The starting design was an antibody Fv that lay across the loops and strands of a MarR family transcriptional regulator from Bacillaceae. Its heavy chain (HC) gripped a mostly hydrophobic patch and the polar edge beside it, while its light chain (LC) covered an exposed tyrosine and met nearby charged side chains. All structures and outcomes here came from computation, so they are plausible predictions that no experiment has verified.

Target sequence: MSYEEYRVFLKLLGKLDFENYIRVTQTEIAKELGMKQPSVARAIKGLLEQDIIRKGPKVGNSNTYRLNPMIGHKGQGINKTKKEYEHLKRIK

Starting design: VH: EVQLVESGGGLVQPGGSLRLSCAASGYSIRSRSLHWVRQAPGKGLEWVGMILLVLGIIRFNPNFKDRFTISADTSKNTAYLQMNSLRAEDTAVYYCATIDVDVSYFYYWGQGTLVTVSS VL: DIQMTQSPSSLSASVGDRVTITCKSSQSITNSYYGENFLAWYQQKPGKAPKLLIYWASTLASGVPSRFSGSGSGTDFTLTISSLQPEDFATYYCQQDYSGYITFGQGTKVEIK

Computed backbone of the complex, before any changes:
Amino acid sequence: MSYEEYRVFLKLLGKLDFENYIRVTQTEIAKELGMKQPSVARAIKGLLEQDIIRKGPKVGNSNTYRLNPMIGHKGQGINKTKKEYEHLKRIK
Amino acid sequence: EVQLVESGGGLVQPGGSLRLSCAASGYSIRSRSLHWVRQAPGKGLEWVGMILLVLGIIRFNPNFKDRFTISADTSKNTAYLQMNSLRAEDTAVYYCATIDVDVSYFYYWGQGTLVTVSS
Amino acid sequence: DIQMTQSPSSLSASVGDRVTITCKSSQSITNSYYGENFLAWYQQKPGKAPKLLIYWASTLASGVPSRFSGSGSGTDFTLTISSLQPEDFATYYCQQDYSGYITFGQGTKVEIK
Repeated sequence: MSYEEYRVFLKLLGKLDFENYIRVTQTEIAKELGMKQPSVARAIKGLLEQDIIRKGPKVGNSNTYRLNPMIGHKGQGINKTKKEYEHLKRIK
Repeated sequence: EVQLVESGGGLVQPGGSLRLSCAASGYSIRSRSLHWVRQAPGKGLEWVGMILLVLGIIRFNPNFKDRFTISADTSKNTAYLQMNSLRAEDTAVYYCATIDVDVSYFYYWGQGTLVTVSS
Repeated sequence: DIQMTQSPSSLSASVGDRVTITCKSSQSITNSYYGENFLAWYQQKPGKAPKLLIYWASTLASGVPSRFSGSGSGTDFTLTISSLQPEDFATYYCQQDYSGYITFGQGTKVEIK
């Protein structure tokens, strides 16, 4: 997982709603992370291709995504996965 | 193009062990979840388990408990299903499968490899 | 774990018939917030790997003929073949991925009458 994908992934984890869905615009992510919108789009595509997140239905003009349920459910596995990934990145 | 090829099936006695391989091409097994699904002769599909290498996640169908393990070798772009303490009811065609990036359901399947457990 | 039960287990039908297969889950597999259905249908012909037909309960996979349709929500789902063709004689499976474990229905075999 690339650095840009990792940054976007952590941001998405912070935006999980009640059933582990994420409703967010790429413009919002780009603004919050200080990334250019094409870089956010590429990162989202990478997360989808890696089966880290999955597409959800559009709601109005907003895309939704859900966390792959095999990674974590109700947030608990997500926190463990996030910590493990951050630890691996520190070990170079 | 995404392709999956299973191998390592064969005849084995009850209580024995067997390691199946799933060689992937057209994508990196590090980049998508890879699943094992089996089908006993004349029976339905049964999900065995999965590996998502990028996050180090492995999940199993609870019915298989501690007899099977899943691993991968990224240098060979190959996943493995290690089966131990085999029983006659483990006789099946074993498939590996992966998702399409746009669909997130099993779009790509291998041809399957037959495991026969008989005394 | 979520049990998936298909009905019927098998059926005999003629070319041109309308065929309906049902799949029932032991608990709801519909996302309560967005209404997304975590259900797929697969077709399998003898000696071949399964082929994805329908995902999200009602969305046809690429290249699947329009005579196939899916419907339902909650615990009750239906696959319909509006006018059965010779190539449609196969076994059909539903599958859920709501729970973080994958389960398939036991299958429905569609045979020539």

Numbering runs sequentially along each chain rather than by an antibody scheme; binder residues carry HC or LC, and unprefixed residues are the target's. HC W47, M50 and R59 and LC I102 surrounded M70, while CDR-H2 covered I52 and I71. CDR-L1 met E19 and Y21, and salt bridges joined HC D102 to K55 and LC D97 to R54. Each mutant was built on and compared with the best design so far, the reference, which at first was this one.

The first mutant, HC V101N/S104R, altered two CDR-H3 residues that had rested against E49 and R54, respectively. It ranked lower, and no reliable binding pose emerged. An arginine beside R54 may have been repelled, though the two mutations could not be separated.

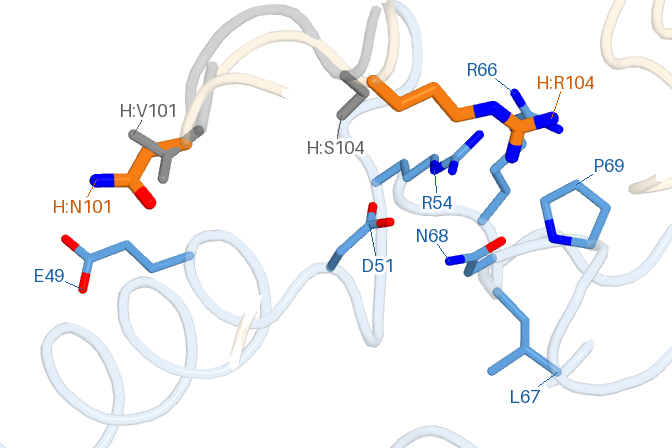
HC V101N/S104R laid onto the earlier pose near E49, D51 and R54, with old side chains gray, new ones orange and target residues blue. Here and below, any dashes link polar atoms that lie close in one sampled model; the description keeps to bonds found in a majority of the models.

HC R32E/V101R came together with LC S32R/Y34L. HC R32 had grazed E49 and Q50, HC V101 had touched E49, LC S32 had hydrogen-bonded to E19, and LC Y34 had covered Y21, P57, V59 and T64. Predicted binding was weaker. The model could not place this mutant with confidence, leaving the loss of the broad tyrosine surface as just one possible cause.

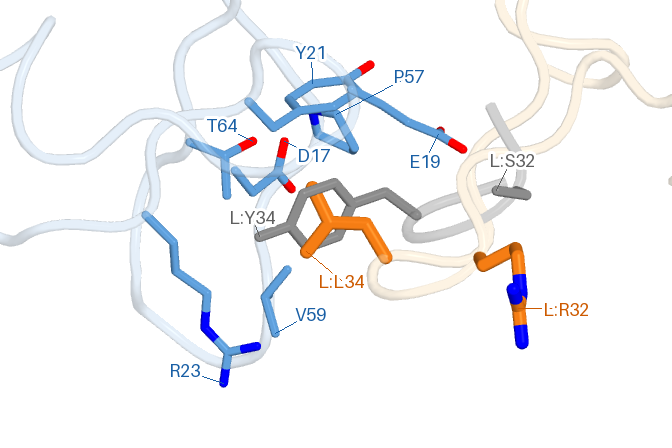
LC Y34L/S32R near E19, Y21, P57 and V59.

HC L55W enlarged a CDR-H2 leucine nestled among M1, I52, I71 and T81. The mutation was expected to hurt, and the pose became uncertain. The rigid indole probably fitted this hydrophobic site less well than leucine.

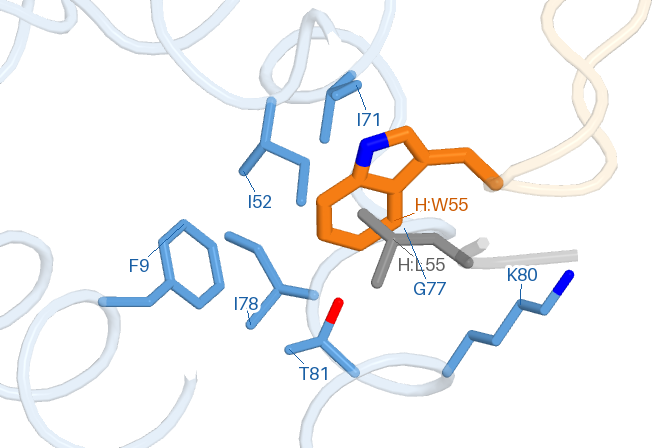
HC L55W near F9, I52, I71 and T81.

HC V54S was paired with LC Y98D. The valine had packed against M1, Q50 and I52, while the CDR-L3 tyrosine had only brushed E19 and P69. This mutant ranked higher and became the reference. LC D98 formed a salt bridge with K74, whereas HC S54 made only light contact, although later models showed it hydrogen-bonding to Q50. Trading a little-used ring for a charge pair was a plausible benefit, but neither mutation was tested alone.

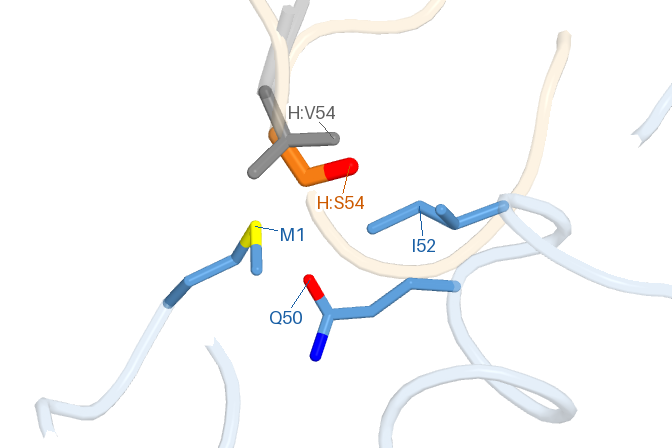
HC V54S beside M1, Q50 and I52.

In CDR-H1, HC S31N replaced a serine whose backbone had hydrogen-bonded to that of Q50. The change was computed to be favorable and was carried forward. The asparagine merely skimmed E49 and Q50, so the contacts did not explain the gain.

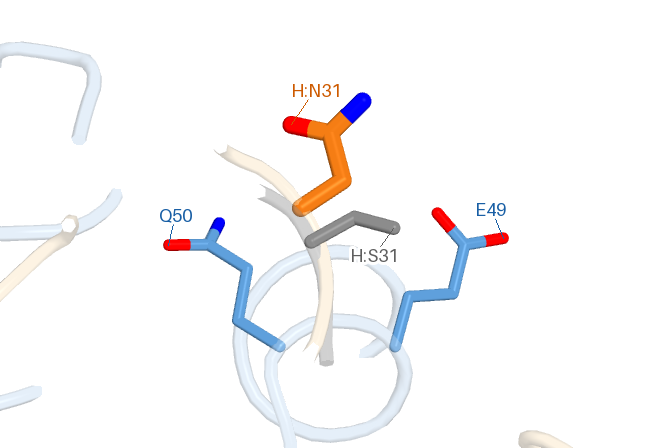
HC S31N beside E49 and Q50.

The next mutant combined HC N31L/R32F/S54A with LC D97G. HC N31 and R32 had sat loosely by E49 and Q50, HC S54 had hydrogen-bonded to Q50, and LC D97 had paired with R54. Together the mutations were expected to hurt. HC L31 and F32 packed on E49, the latter adding a backbone hydrogen bond, and HC A54 touched Q50 and I52. The added packing probably could not repay the loss of the serine's hydrogen bond and the aspartate's salt bridge.

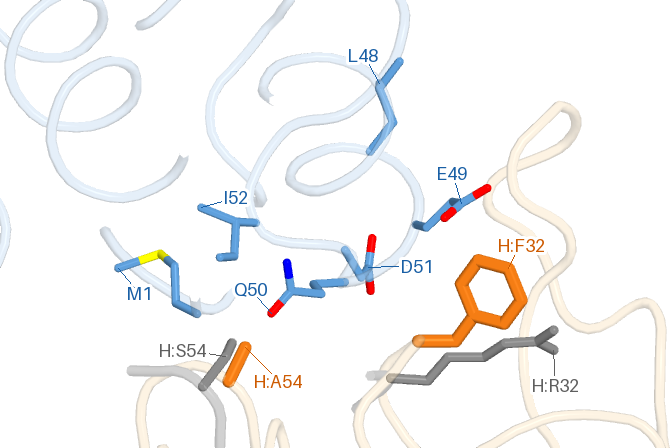
HC S54A/R32F near E49, Q50 and I52.

HC N31R put a long, positive side chain where asparagine had scarcely reached E49 and Q50. Predicted binding was stronger, making this the new reference. The arginine formed a salt bridge with E5 and lay against Q50, and the backbone hydrogen bond to Q50 returned. Its reach and charge likely suited this acidic edge.

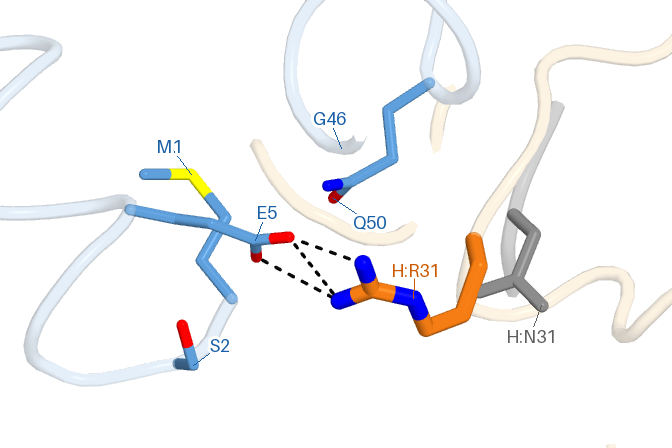
HC N31R near E5, G46 and Q50.

HC S54T added a methyl group to the serine that hydrogen-bonded to Q50. The ranking was essentially unchanged, and serine stayed. Threonine kept the bond and packed on M1, Q50 and I52, while LC E36 lost its packing on Y21. The site apparently tolerated a little more bulk with the hydroxyl preserved.

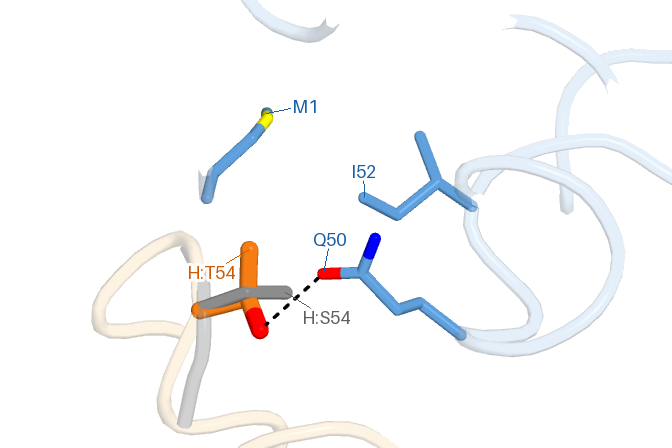
HC S54T beside M1, Q50 and I52.

LC F38Y gave a hydroxyl to the CDR-L1 ring lying against Y21 and R66. It was computed to be neutral and was not retained. The tyrosine kept both contacts and hydrogen-bonded to Y21, but here too LC E36 lost its packing on Y21. A new hydrogen bond may bring little when its partners must give up water to form it.

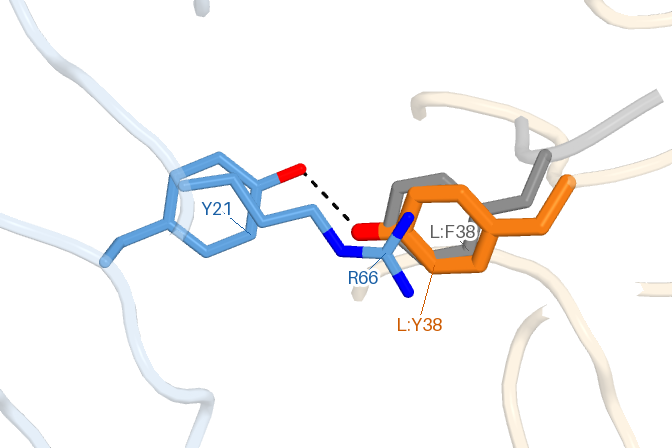
LC F38Y beside Y21 and R66.

HC S54F/D102E was then tried with LC Y34W/D98N. In the reference, HC S54 bonded to Q50, HC D102 paired with K55, LC Y34 covered Y21, P57, V59 and T64, and LC D98 bridged R66 and K74. The combination ranked lower. HC F54 packed without the hydrogen bond, HC E102 kept its salt bridge, and LC W34 moved toward R23, leaving P57 and T64. LC N98 only hydrogen-bonded to K74, and HC R31 switched from E5 to E49. The lost charge at LC 98 and the lost hydroxyl at HC 54 were both reasonable suspects.

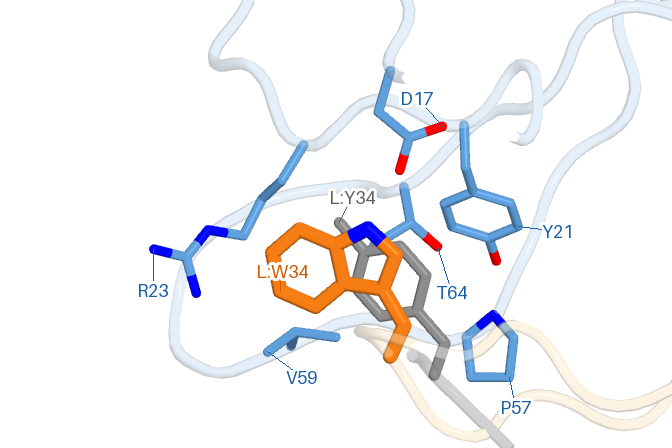
LC Y34W near Y21, R23, P57 and V59.

Another mutant joined HC L52F/R59F/S104E to LC G100F. HC L52 had lightly touched Q50, D51, I52 and I71, HC R59 had hydrogen-bonded to the M70 backbone, HC S104 had rested on R54, and LC G100 had lain just by P69 and M70. Predicted binding was much weaker, with no dependable pose. Three new rings may have crowded the area around M70 and I71, and phenylalanine could not replace the arginine's hydrogen bond.

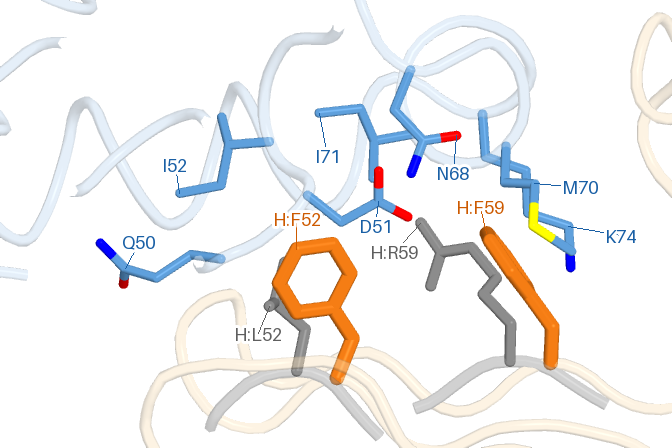
HC L52F/R59F near D51, I52, M70 and I71.

HC S54I with LC F38Y revisited the serine bonded to Q50 and the ring against Y21 and R66. The pair was computed to be strongly unfavorable. HC I54 packed on M1, Q50 and I52 without a hydrogen bond, HC L55 exchanged F9 for I71, and LC Y38 behaved as before. Since LC F38Y alone had been neutral, the isoleucine was the likelier cause, perhaps by pressing a larger nonpolar group against the Q50 amide.

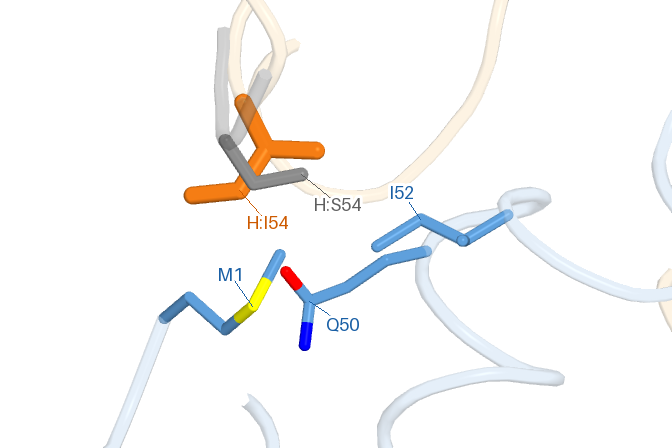
HC S54I beside M1, Q50 and I52.

HC L55P changed the leucine that by now touched M1, F9, I52 and Y85. This was expected to hurt. Proline contacted I52, I71, Y85 and L88 but gave up M1 and F9, and neighboring HC I57 lost I71. Its short ring and constrained backbone may have reshaped the loop unfavorably.

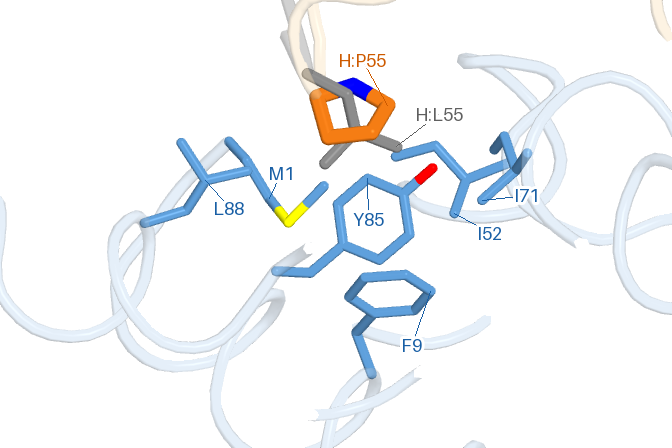
HC L55P among I52, I71, Y85 and L88.

HC L55Q/R59N replaced that same leucine along with the arginine bonded to the M70 backbone. The mutant ranked far lower and could not be positioned reliably. Glutamine presumably suited the greasy site poorly, and asparagine may have been too short to reach M70.

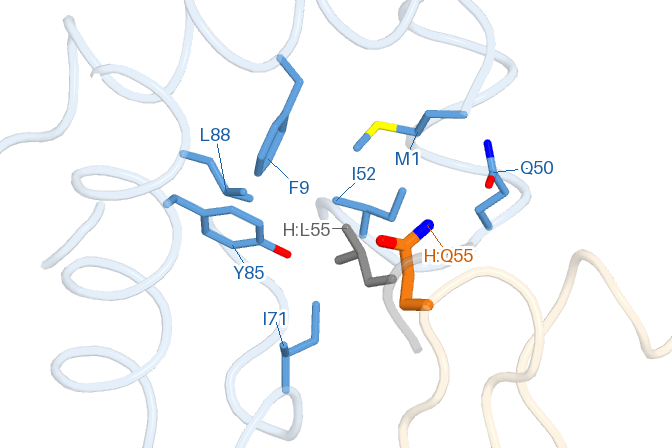
HC L55Q near F9, I52, I71 and Y85.

HC R31G removed the side chain that paired with E5 and lay along Q50. The computed effect was unfavorable. The backbone bond to Q50 survived, but the salt bridge vanished, as did the HC S54 bond to Q50 and the HC L55 contact with M1. This suggested that the arginine side chain itself mattered and might also steady its neighbors.

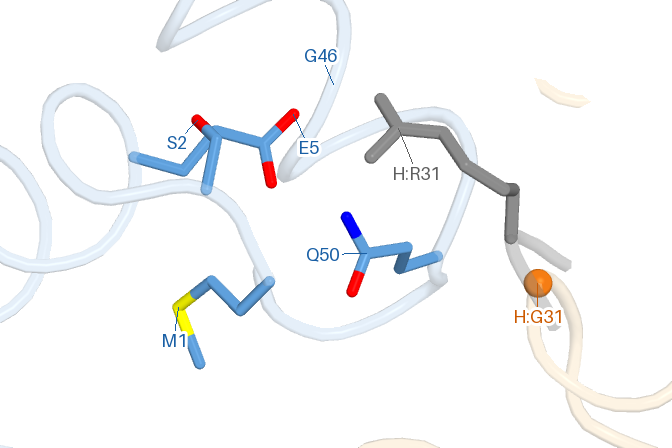
HC R31G near M1, E5 and Q50.

HC V101S accompanied LC N31T. The valine had packed on L48 and E49, and the asparagine had hydrogen-bonded to E19 while touching Y21. Predicted binding was stronger, and both mutations entered the reference. LC T31 hydrogen-bonded to Y21 and packed on it, while HC S101 touched its neighbors only lightly. Nearby, HC S104 gained a bond to D51 and the LC Y33 backbone one to E19, though LC Y34 left T64 and LC F38 left Y21. The benefit may have come from both loops settling differently.

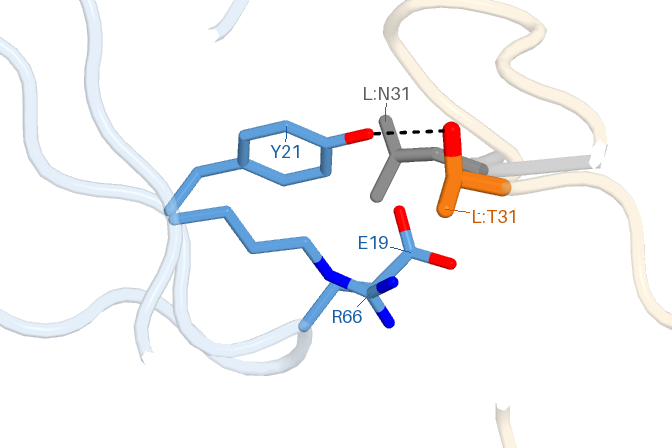
LC N31T near E19, Y21 and R66.

HC V103T was combined with LC Y33K/E36V/T59Y. HC V103 and LC T59 had made no lasting target contact, LC Y33 had bonded to E19 through its backbone, and LC E36 had hydrogen-bonded to Y21 and packed on Y21 and P57. The set ranked higher and was kept. The pose shifted, with LC V36 against Y21 and P57, LC Y59 on P57, LC K33 just reaching D17 and E19, and HC T103 grazing K55. HC S33 regained its hold on D51, while CDR-H2 left M1 and F9. Better nonpolar cover for P57 may have helped, but no mutation could be credited individually.

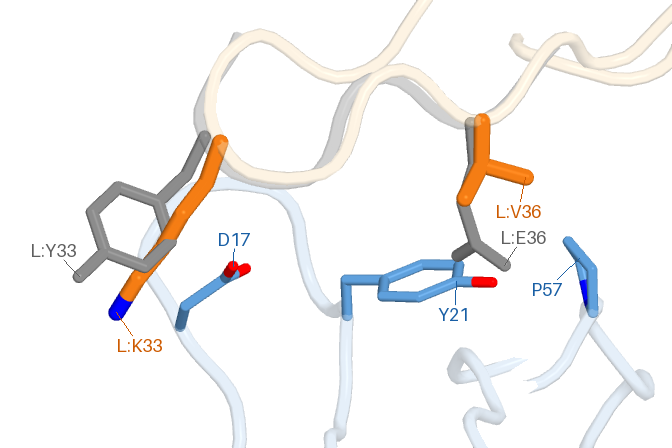
LC E36V/Y33K near D17, Y21 and P57, with the old binder laid onto the new pose.

That mutant was the best overall, ranking far above the start with a confidently predicted interface. It carried HC S31R/V54S/V101S/V103T and LC N31T/Y33K/E36V/T59Y/Y98D.

Final design: VH: EVQLVESGGGLVQPGGSLRLSCAASGYSIRRRSLHWVRQAPGKGLEWVGMILLSLGIIRFNPNFKDRFTISADTSKNTAYLQMNSLRAEDTAVYYCATIDSDTSYFYYWGQGTLVTVSS VL: DIQMTQSPSSLSASVGDRVTITCKSSQSITTSKYGVNFLAWYQQKPGKAPKLLIYWASYLASGVPSRFSGSGSGTDFTLTISSLQPEDFATYYCQQDDSGYITFGQGTKVEIK

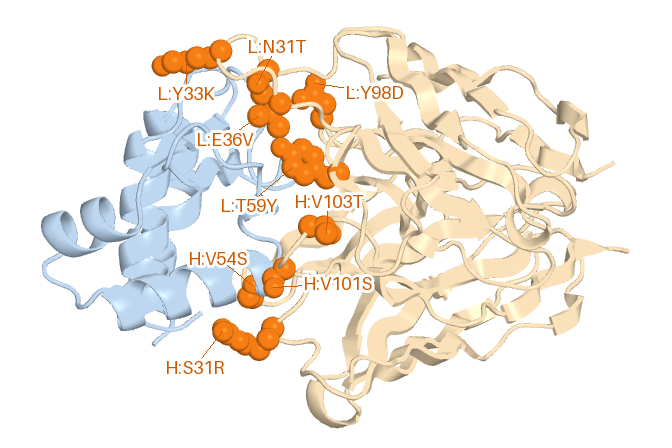
The final complex, with the target pale blue, the binder pale orange and side chains differing from the start as orange spheres.

Taken together, the predictions favored a hydrophobic center with matched polar partners around it. M70 was enclosed by HC H35, W47, M50 and R59 and LC I102, with the arginine also bonding to its backbone. I52, I71, Y85 and L88 took aliphatic side chains, notably leucine at HC 55. At the edge, the models preferred arginine at HC 31 for E5 and a small hydroxyl residue at HC 54 for Q50, and retained HC S33 for D51 and LC S32 for E19. Aspartates at LC 97 and 98 answered R54, R66 and K74, while Y21 and P57 were covered by aromatic and small branched residues, including LC T31, Y34, V36, F38, W56 and Y59.

The predictions argued against tryptophan or proline at HC 55 and glycine at HC 31. Less firmly, because these came in combinations, they disfavored large hydrophobes at HC 54, a polar residue at HC 55, loss of HC R59 or either LC aspartate, charged residues at HC 104, and extra rings around M70.